Side-chain substitutions in a minibinder against an HPr family phosphocarrier protein

Our target was an HPr family phosphocarrier protein from Pseudomonadota, with this sequence: MDTLKYLRTTSIVNRRGLHARAAAKLASLASGFKVCITVSANGVSAPANSIMSLMLLAAGPGDVIQFEGKGAEAERVIPLLVALVESGFEEDHEGVNRHGCEYH

The starting minibinder had this sequence: SNIAEELLEFIDEVIEDNPDALKNPKFRLFARQLKEYLEEVRAASGGGGDYSEETERILRILYREFRDFVEDLKNQ

Co-folded model of the target and the binder:
């Protein structure tokens, strides 16, 4: 029996909230780990690995979002998901191109 | 081809062919948010369908997820 539940709460900070591109980034990060993470907002829950389900949370700026999972993998991945949310899904930075992967 | 335009047309066709779909709150929310995203992406490309590689990937995933959702509704 695994009693190690890991739960973290944060808030949406980017103007467009958990829209399709943001949801895709979150789902991609979560899918890199073999763990089931539940994301909750506005009284609705979704698996972290589904873009559609994340969009259905309707999480906008200022909304509280919660990550929950069990086991050591959840403890490793949830802080990364929180950091992604708190970075504004890396999209509110004023055009700073510090990586070679962003194109115009 | 313009995948965002194709998906917009598909959403409209689903609603036209299956008016009971609008009674499903998940369908209403997903379709509305999806249309908003698709219109934003289309406007950013100038309507030409030249999307970034990341945007193309997201659009293909969303297209598949929407189609699967509609098929689940039809099997109820």
């Amino acid at each position: 029996m695994d009693t190690l539940k890991y739960l973290r709460t944060t808030s949406i900070v980017n103007r467009r909230g958990l829209h399709a591109r943001a949801a895709a980034k979150l789902a991609s990060l979560a899918s890199g780990f073999k763990v089931c993470i539940t994301v909750s907002a506005n009284g609705v829950s979704a698996p972290a690995n589904s873009i559609m389900s994340l969009m259905l949370l309707a999480a906008g700026p200022g909304d509280v979002i919660q990550f929950e999972g069990k086991g050591a993998e959840a403890e490793r991945v949830i802080p990364l998901l929180v950091a992604l949310v708190e970075s504004g899904f890396e999209e509110d930075h004023e055009g700073v191109n510090r990586h070679g992967c962003e194109y115009h | 081809s313009n995948i965002a335009e194709e998906l917009l047309e598909f959403i409209d066709e689903v609603i036209e062919d299956n008016p009971d779909a609008l009674k499903n709150p998940k369908f209403r929310l997903f379709a509305r948010q999806l249309k908003e995203y698709l219109e934003e992406v289309r406007a950013a490309s100038g309507g030409g369908g030249d999307y970034s590689e990341e945007t193309e990937r997201i659009l293909r995933i969303l297209y598949r997820e929407f189609r699967d959702f509609v098929e689940d509704l039809k099997n109820q």

All the structures and binding effects here were computed rather than measured, and they could be mistaken.

The first mutant combined E40D and I61T, and its engagement with the target was predicted to be roughly preserved. On binder helix 3, the shorter aspartate kept the salt bridge to target R16. On helix 4, threonine lay against target I51, as isoleucine had. Both contacts apparently tolerated a smaller side chain, but with no clear gain, the starting sequence remained our working design.

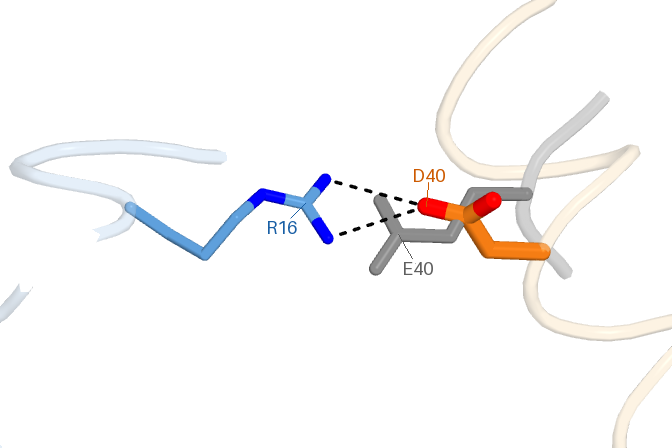
Binder substitution E40D beside target R16, with the old side chain in gray, the new one in orange and target residues in blue. Dashes in these pictures mark polar contacts in a single prediction; some don't hold up in repeat predictions, and the text doesn't count them.

The mutant with E54I and E65D showed a loss in predicted affinity. In binder helix 4, E54 had only grazed target R21 and K25, whereas E65 had rested on target I51 and hydrogen-bonded to the backbone of M52. The mutant could not be placed reliably on the target. Aspartate may have been too short to reach that backbone, though losing a negative charge near R21 and K25 could also have mattered.

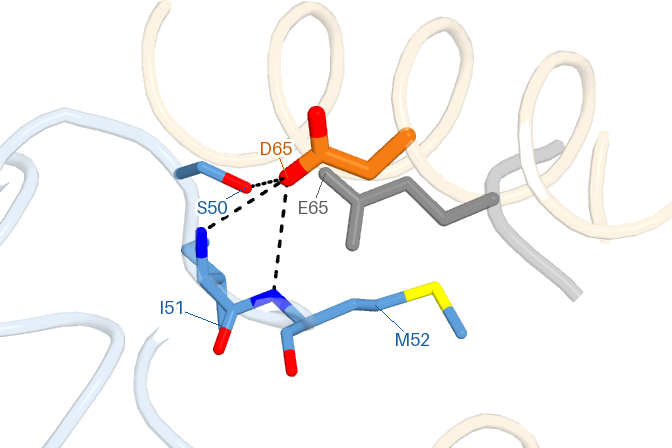
Binder substitution E65D, with target S50, I51 and M52.

For L34K with F69M, the computed outcome was a large loss of engagement. Binder F69, in helix 4, had covered target M52, while L34, in helix 3, had only brushed target M55. No dependable complex emerged. The pair traded a flat ring for a flexible chain and a hydrophobic residue for a charged one, and either could have been responsible.

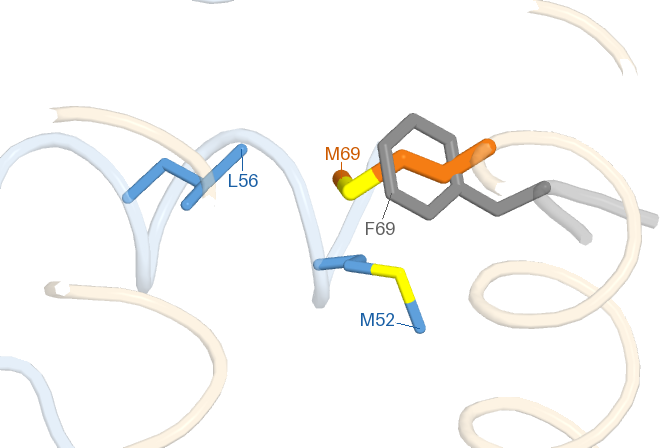
Binder substitution F69M, with target M52 and L56.

With K26L and E65Q, predicted binding weakened. Binder K26 had made slight contact with target L56 from helix 3, and the mutant's position on the target was uncertain. Glutamine has glutamate's length but lacks its charge, so it may have been a poorer partner for the backbone NH of target M52. We could not separate that from the effect of K26L.

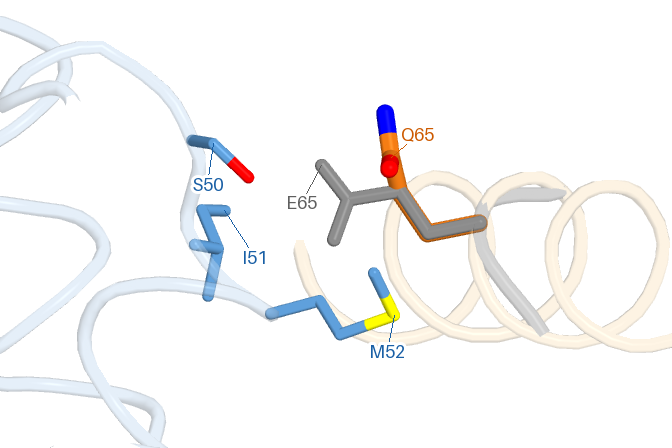
Binder substitution E65Q, laid onto the earlier design's pose, with target S50, I51 and M52.

When the binder took on L34Q alone, its predicted engagement was severely impaired. No convincing bound arrangement was found, and the leucine's marginal contact with target M55 hardly explained that. Perhaps L34 supported the packing of the binder's own helices, a job that would suit neither glutamine nor the earlier lysine.

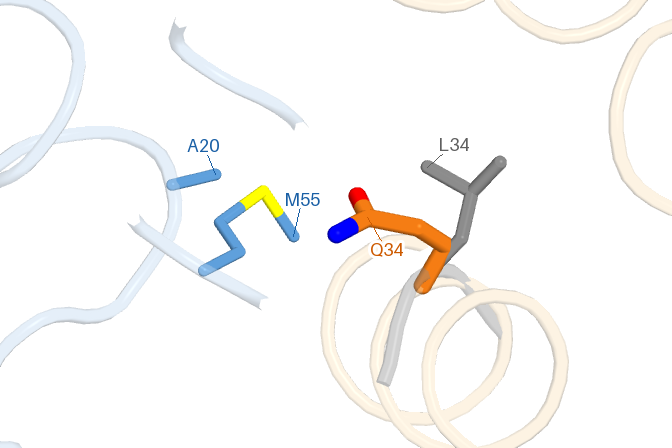
Binder substitution L34Q, laid onto the earlier design's pose, with target A20 and M55.

The Y37F mutant gave a gain in predicted affinity. In binder helix 3, tyrosine had sat against target A20. Phenylalanine kept that contact and also reached target R21, while binder I58 lost touch with that arginine. Removing the hydroxyl plausibly let the ring settle against a small, nonpolar alanine without a polar group to satisfy. This became the working design.

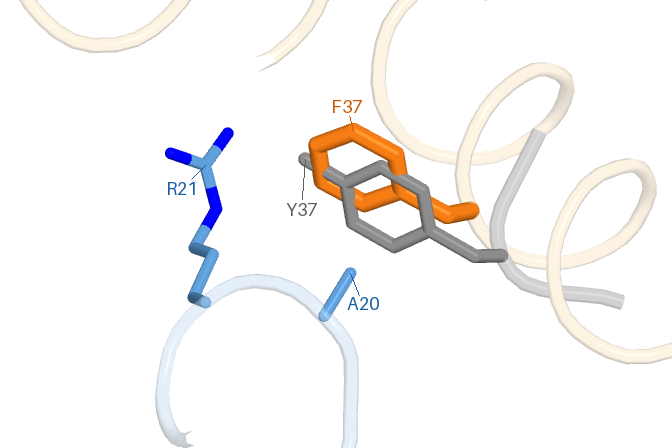
Binder substitution Y37F, with target A20 and R21.

The modelled result of L34P with E65Y was a steep drop in engagement. In the working design, binder E65 hydrogen-bonded to the backbone of target I51 and M52, and L34 still only skimmed target M55. The mutant had no trustworthy placement. Proline tends to disrupt a helix, and a bulky tyrosine cannot imitate a carboxylate, so both substitutions were suspects.

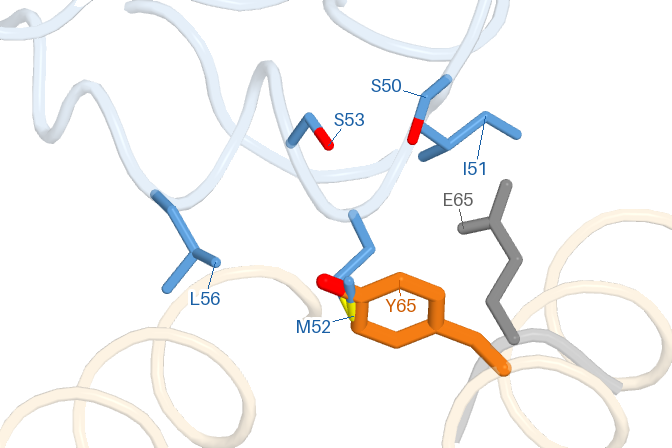
Binder substitution E65Y, laid onto the earlier design's pose, with target S50, I51, M52, S53 and L56.

With Q33L and S52D, predicted binding improved. Binder Q33, in helix 3, had both touched target M55 and hydrogen-bonded to its backbone. Leucine gave up the bond and kept the packing, which suggested that a nonpolar neighbor suited this methionine. Binder position 52, in a loop, made no lasting target contact as serine or aspartate. Neither substitution was tested alone, and both entered the working design.

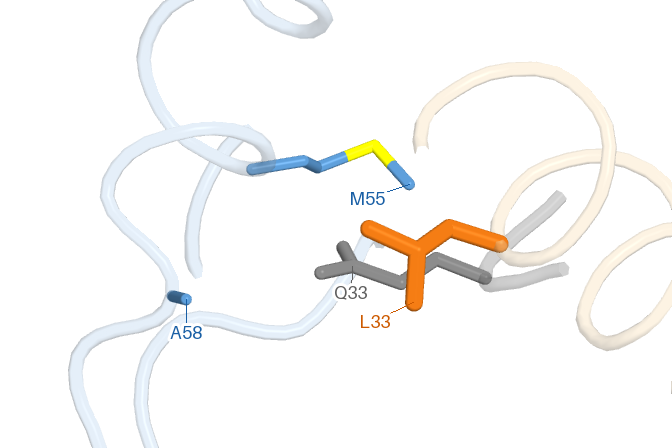
Binder substitution Q33L, with target M55 and A58.

Once the binder took on V41Q and D72R, its engagement was predicted to be enhanced. In binder helix 3, V41 had scarcely reached target R21, but the longer, polar glutamine hydrogen-bonded to it. Binder position 72, in helix 4, had no steady target contact before or after.

The neighbors adjusted too. Binder D52 now formed a salt bridge with target R21, and binder L62 gained contact with target M52 and M55, while binder F37 stopped packing against R21 and E65 against I51. Giving the arginine polar partners was a plausible source of the gain, although D72R may have contributed. Both substitutions were carried forward.

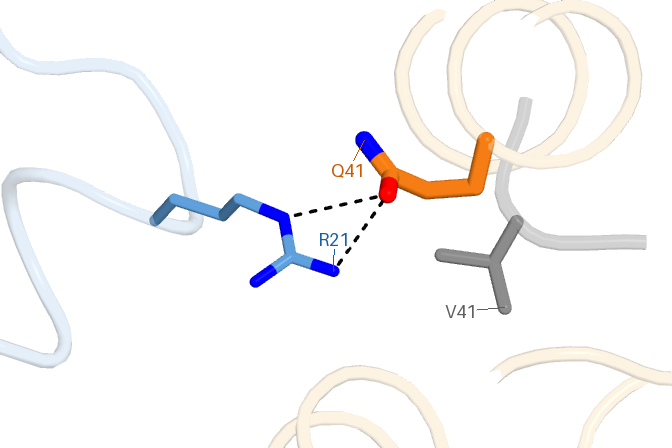
Binder substitution V41Q, with target R21.

The mutant carrying Q41D and E65F showed a large loss in predicted affinity. Binder D41 made a salt bridge with target R21, but F65 merely leaned on target I51, giving up glutamate's hydrogen bonds to target S50 and the backbone of I51 and M52. The binder shifted. Its F30 and F37 picked up contacts, but its D52 lost R21, I61 lost I51 and L62 lost M52. The new salt bridge apparently could not make up for what was lost.

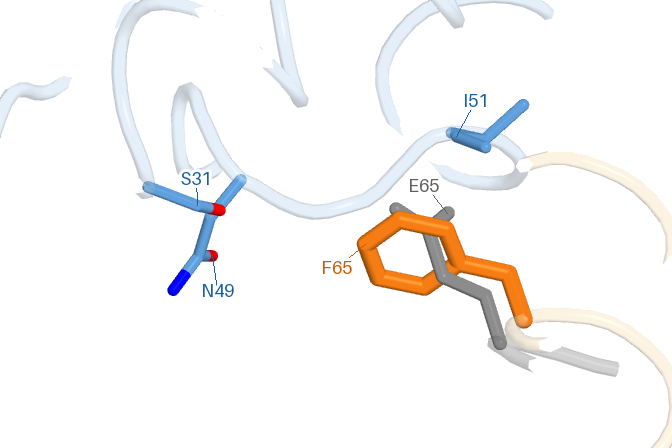
Binder substitution E65F, with the old binder laid onto the new pose and target S31, N49 and I51 drawn.

For F37N with I58L, the predicted outcome was a major loss. Binder N37 touched target H19 and A20 and hydrogen-bonded to the A20 backbone. In helix 4, binder L58 lay against target A24 and K25, where isoleucine had met R21 and A24. Amid other rearrangements, the binder lost the salt bridge from E40 to target R16 and the hydrogen bond from Q41 to R21. Removing the ring and reshaping the branched side chain may together have unsettled these polar contacts.

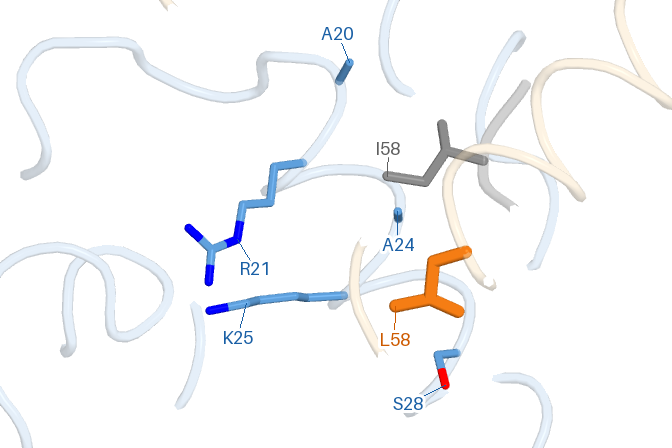
Binder substitution I58L, with target A20, R21, A24, K25 and S28.

With E65M and F66Y, predicted binding weakened sharply. Both of the original helix 4 residues had touched target M52, and the mutant could not be positioned with any certainty. Methionine could not reproduce glutamate's hydrogen bonds, and tyrosine added a hydroxyl to a nonpolar contact. Either might have been costly.

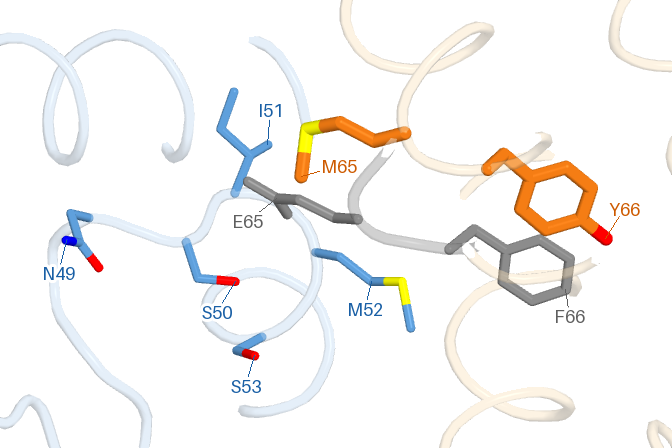
Binder substitutions E65M and F66Y, with target N49, S50, I51, M52 and S53.

When the binder took on S1P and I11V, its engagement was expected to stay about the same. Neither the N-terminal residue nor position 11 in helix 1 had a persistent target contact in either version, which fitted the neutral result. The working design stayed as it was.

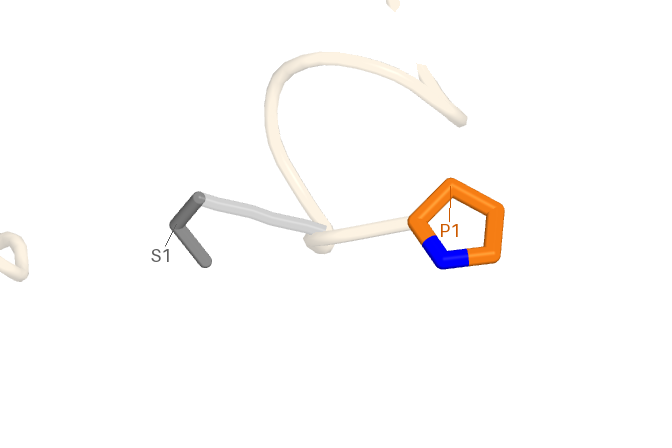
Binder substitution S1P, with the old binder laid onto the new pose and no target residue close enough to draw.

The E65R mutant showed a large fall in predicted affinity. It yielded no reliable complex, and here we could assign the effect to position 65 alone. Glutamate had hydrogen-bonded to target S50 and the backbone of I51 and M52, where a loop runs into a helix. Backbone NH groups at the start of a helix tend to welcome a carboxylate, whereas arginine is itself a donor and positively charged. A need for both charge and reach would also fit the mutants carrying aspartate, glutamine, tyrosine, phenylalanine or methionine here.

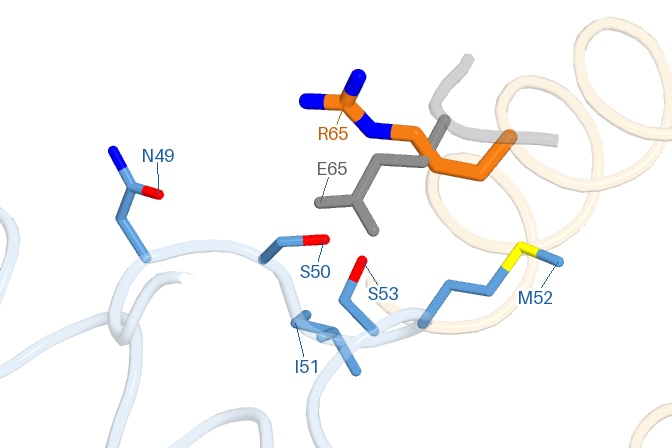
Binder substitution E65R, with target N49, S50, I51, M52 and S53.

The computed effect of F30H with I58K on engagement was a heavy loss. Binder F30, in helix 3, had rested on target M52, and binder I58 on target R21 and A24. The mutant's binding mode was left unresolved. Both substitutions made nonpolar contacts more polar, and lysine would have brought positive charge close to R21, but their separate costs were unknown.

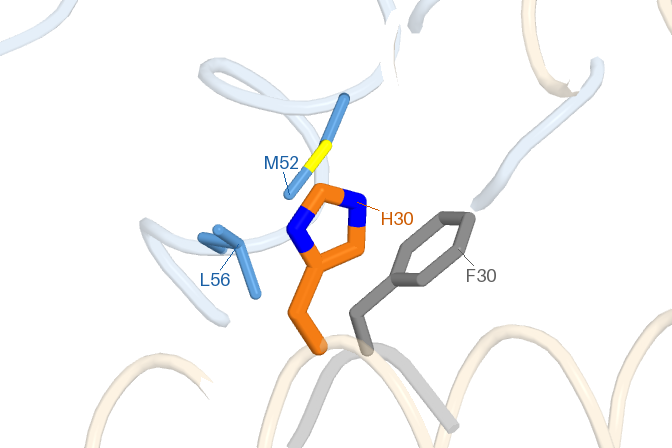
Binder substitution F30H, laid onto the earlier design's pose, with target M52 and L56.

With E36D, predicted binding held roughly steady. Although this position lay in binder helix 3, next to F37, neither acid made a sustained contact with the target. Shortening it apparently mattered little, and the working design kept its glutamate.

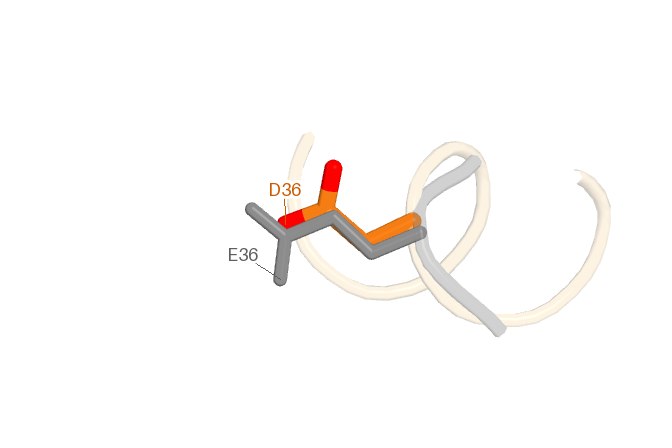
Binder substitution E36D, with no target residue close enough to draw.

When the binder took on E40L and D52E, its engagement was predicted to be impaired. Binder E52 kept the salt bridge to target R21, while L40 could only lie against target R16, with no charge to pair with it. Recall that aspartate at position 40 had kept that bridge with no evident penalty. The missing charge was therefore the likelier cause, though the longer side chain at 52 could not be excluded.

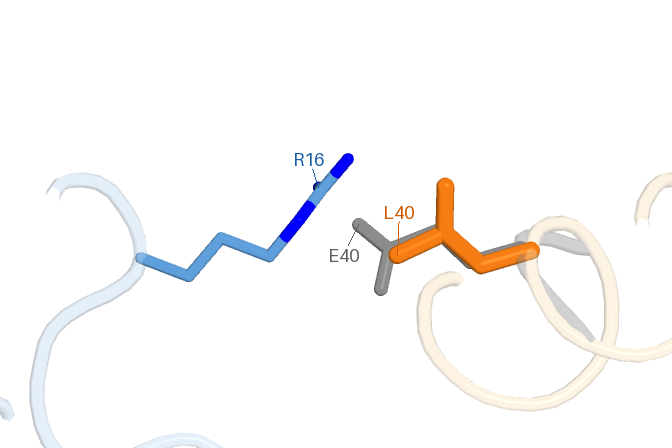
Binder substitution E40L, with target R16.

The best design overall carried Q33L, Y37F, V41Q, S52D and D72R. It was predicted to bind far better than the starting design, and its interface was modelled with confidence.

Its sequence was: SNIAEELLEFIDEVIEDNPDALKNPKFRLFARLLKEFLEEQRAASGGGGDYDEETERILRILYREFRDFVERLKNQ

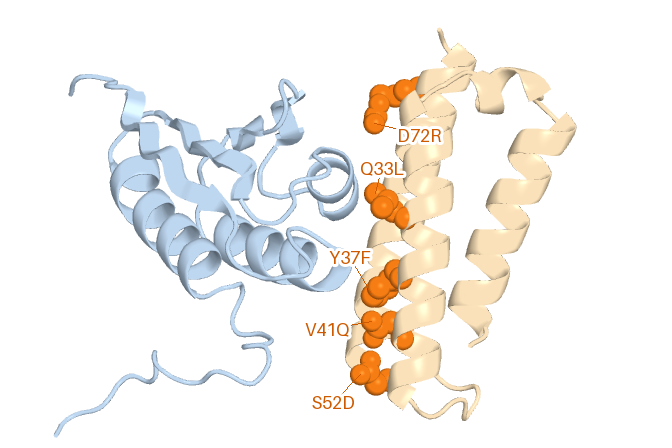
The whole final complex, with the target in pale blue, the binder in pale orange and side chains that differ from the start as orange spheres.

So what did this target want from a binder? The predictions favored nonpolar cover over target I51, M52, M55 and L56, supplied mainly by binder L29, F30, L33, I61, L62, F66 and F69. Beside that patch they favored glutamate at binder position 65, bonding to target S50 and the neighboring backbone. Every mutant that replaced it fared worse, although only arginine was tested alone.

Around target A20 and A24, the predictions favored phenylalanine at binder position 37 and retaining isoleucine at 58. The target's arginines appeared to want polar partners: an acid at binder position 40 for R16, and binder Q41 and D52, joined by a hydrogen bond from binder T55, for R21.

The predictions argued against giving up the glutamate at 65, removing the charge at 40 or, on the evidence of paired substitutions, making the hydrophobic contacts strongly polar. They also favored leaving binder L34 in place, even though it hardly met the target.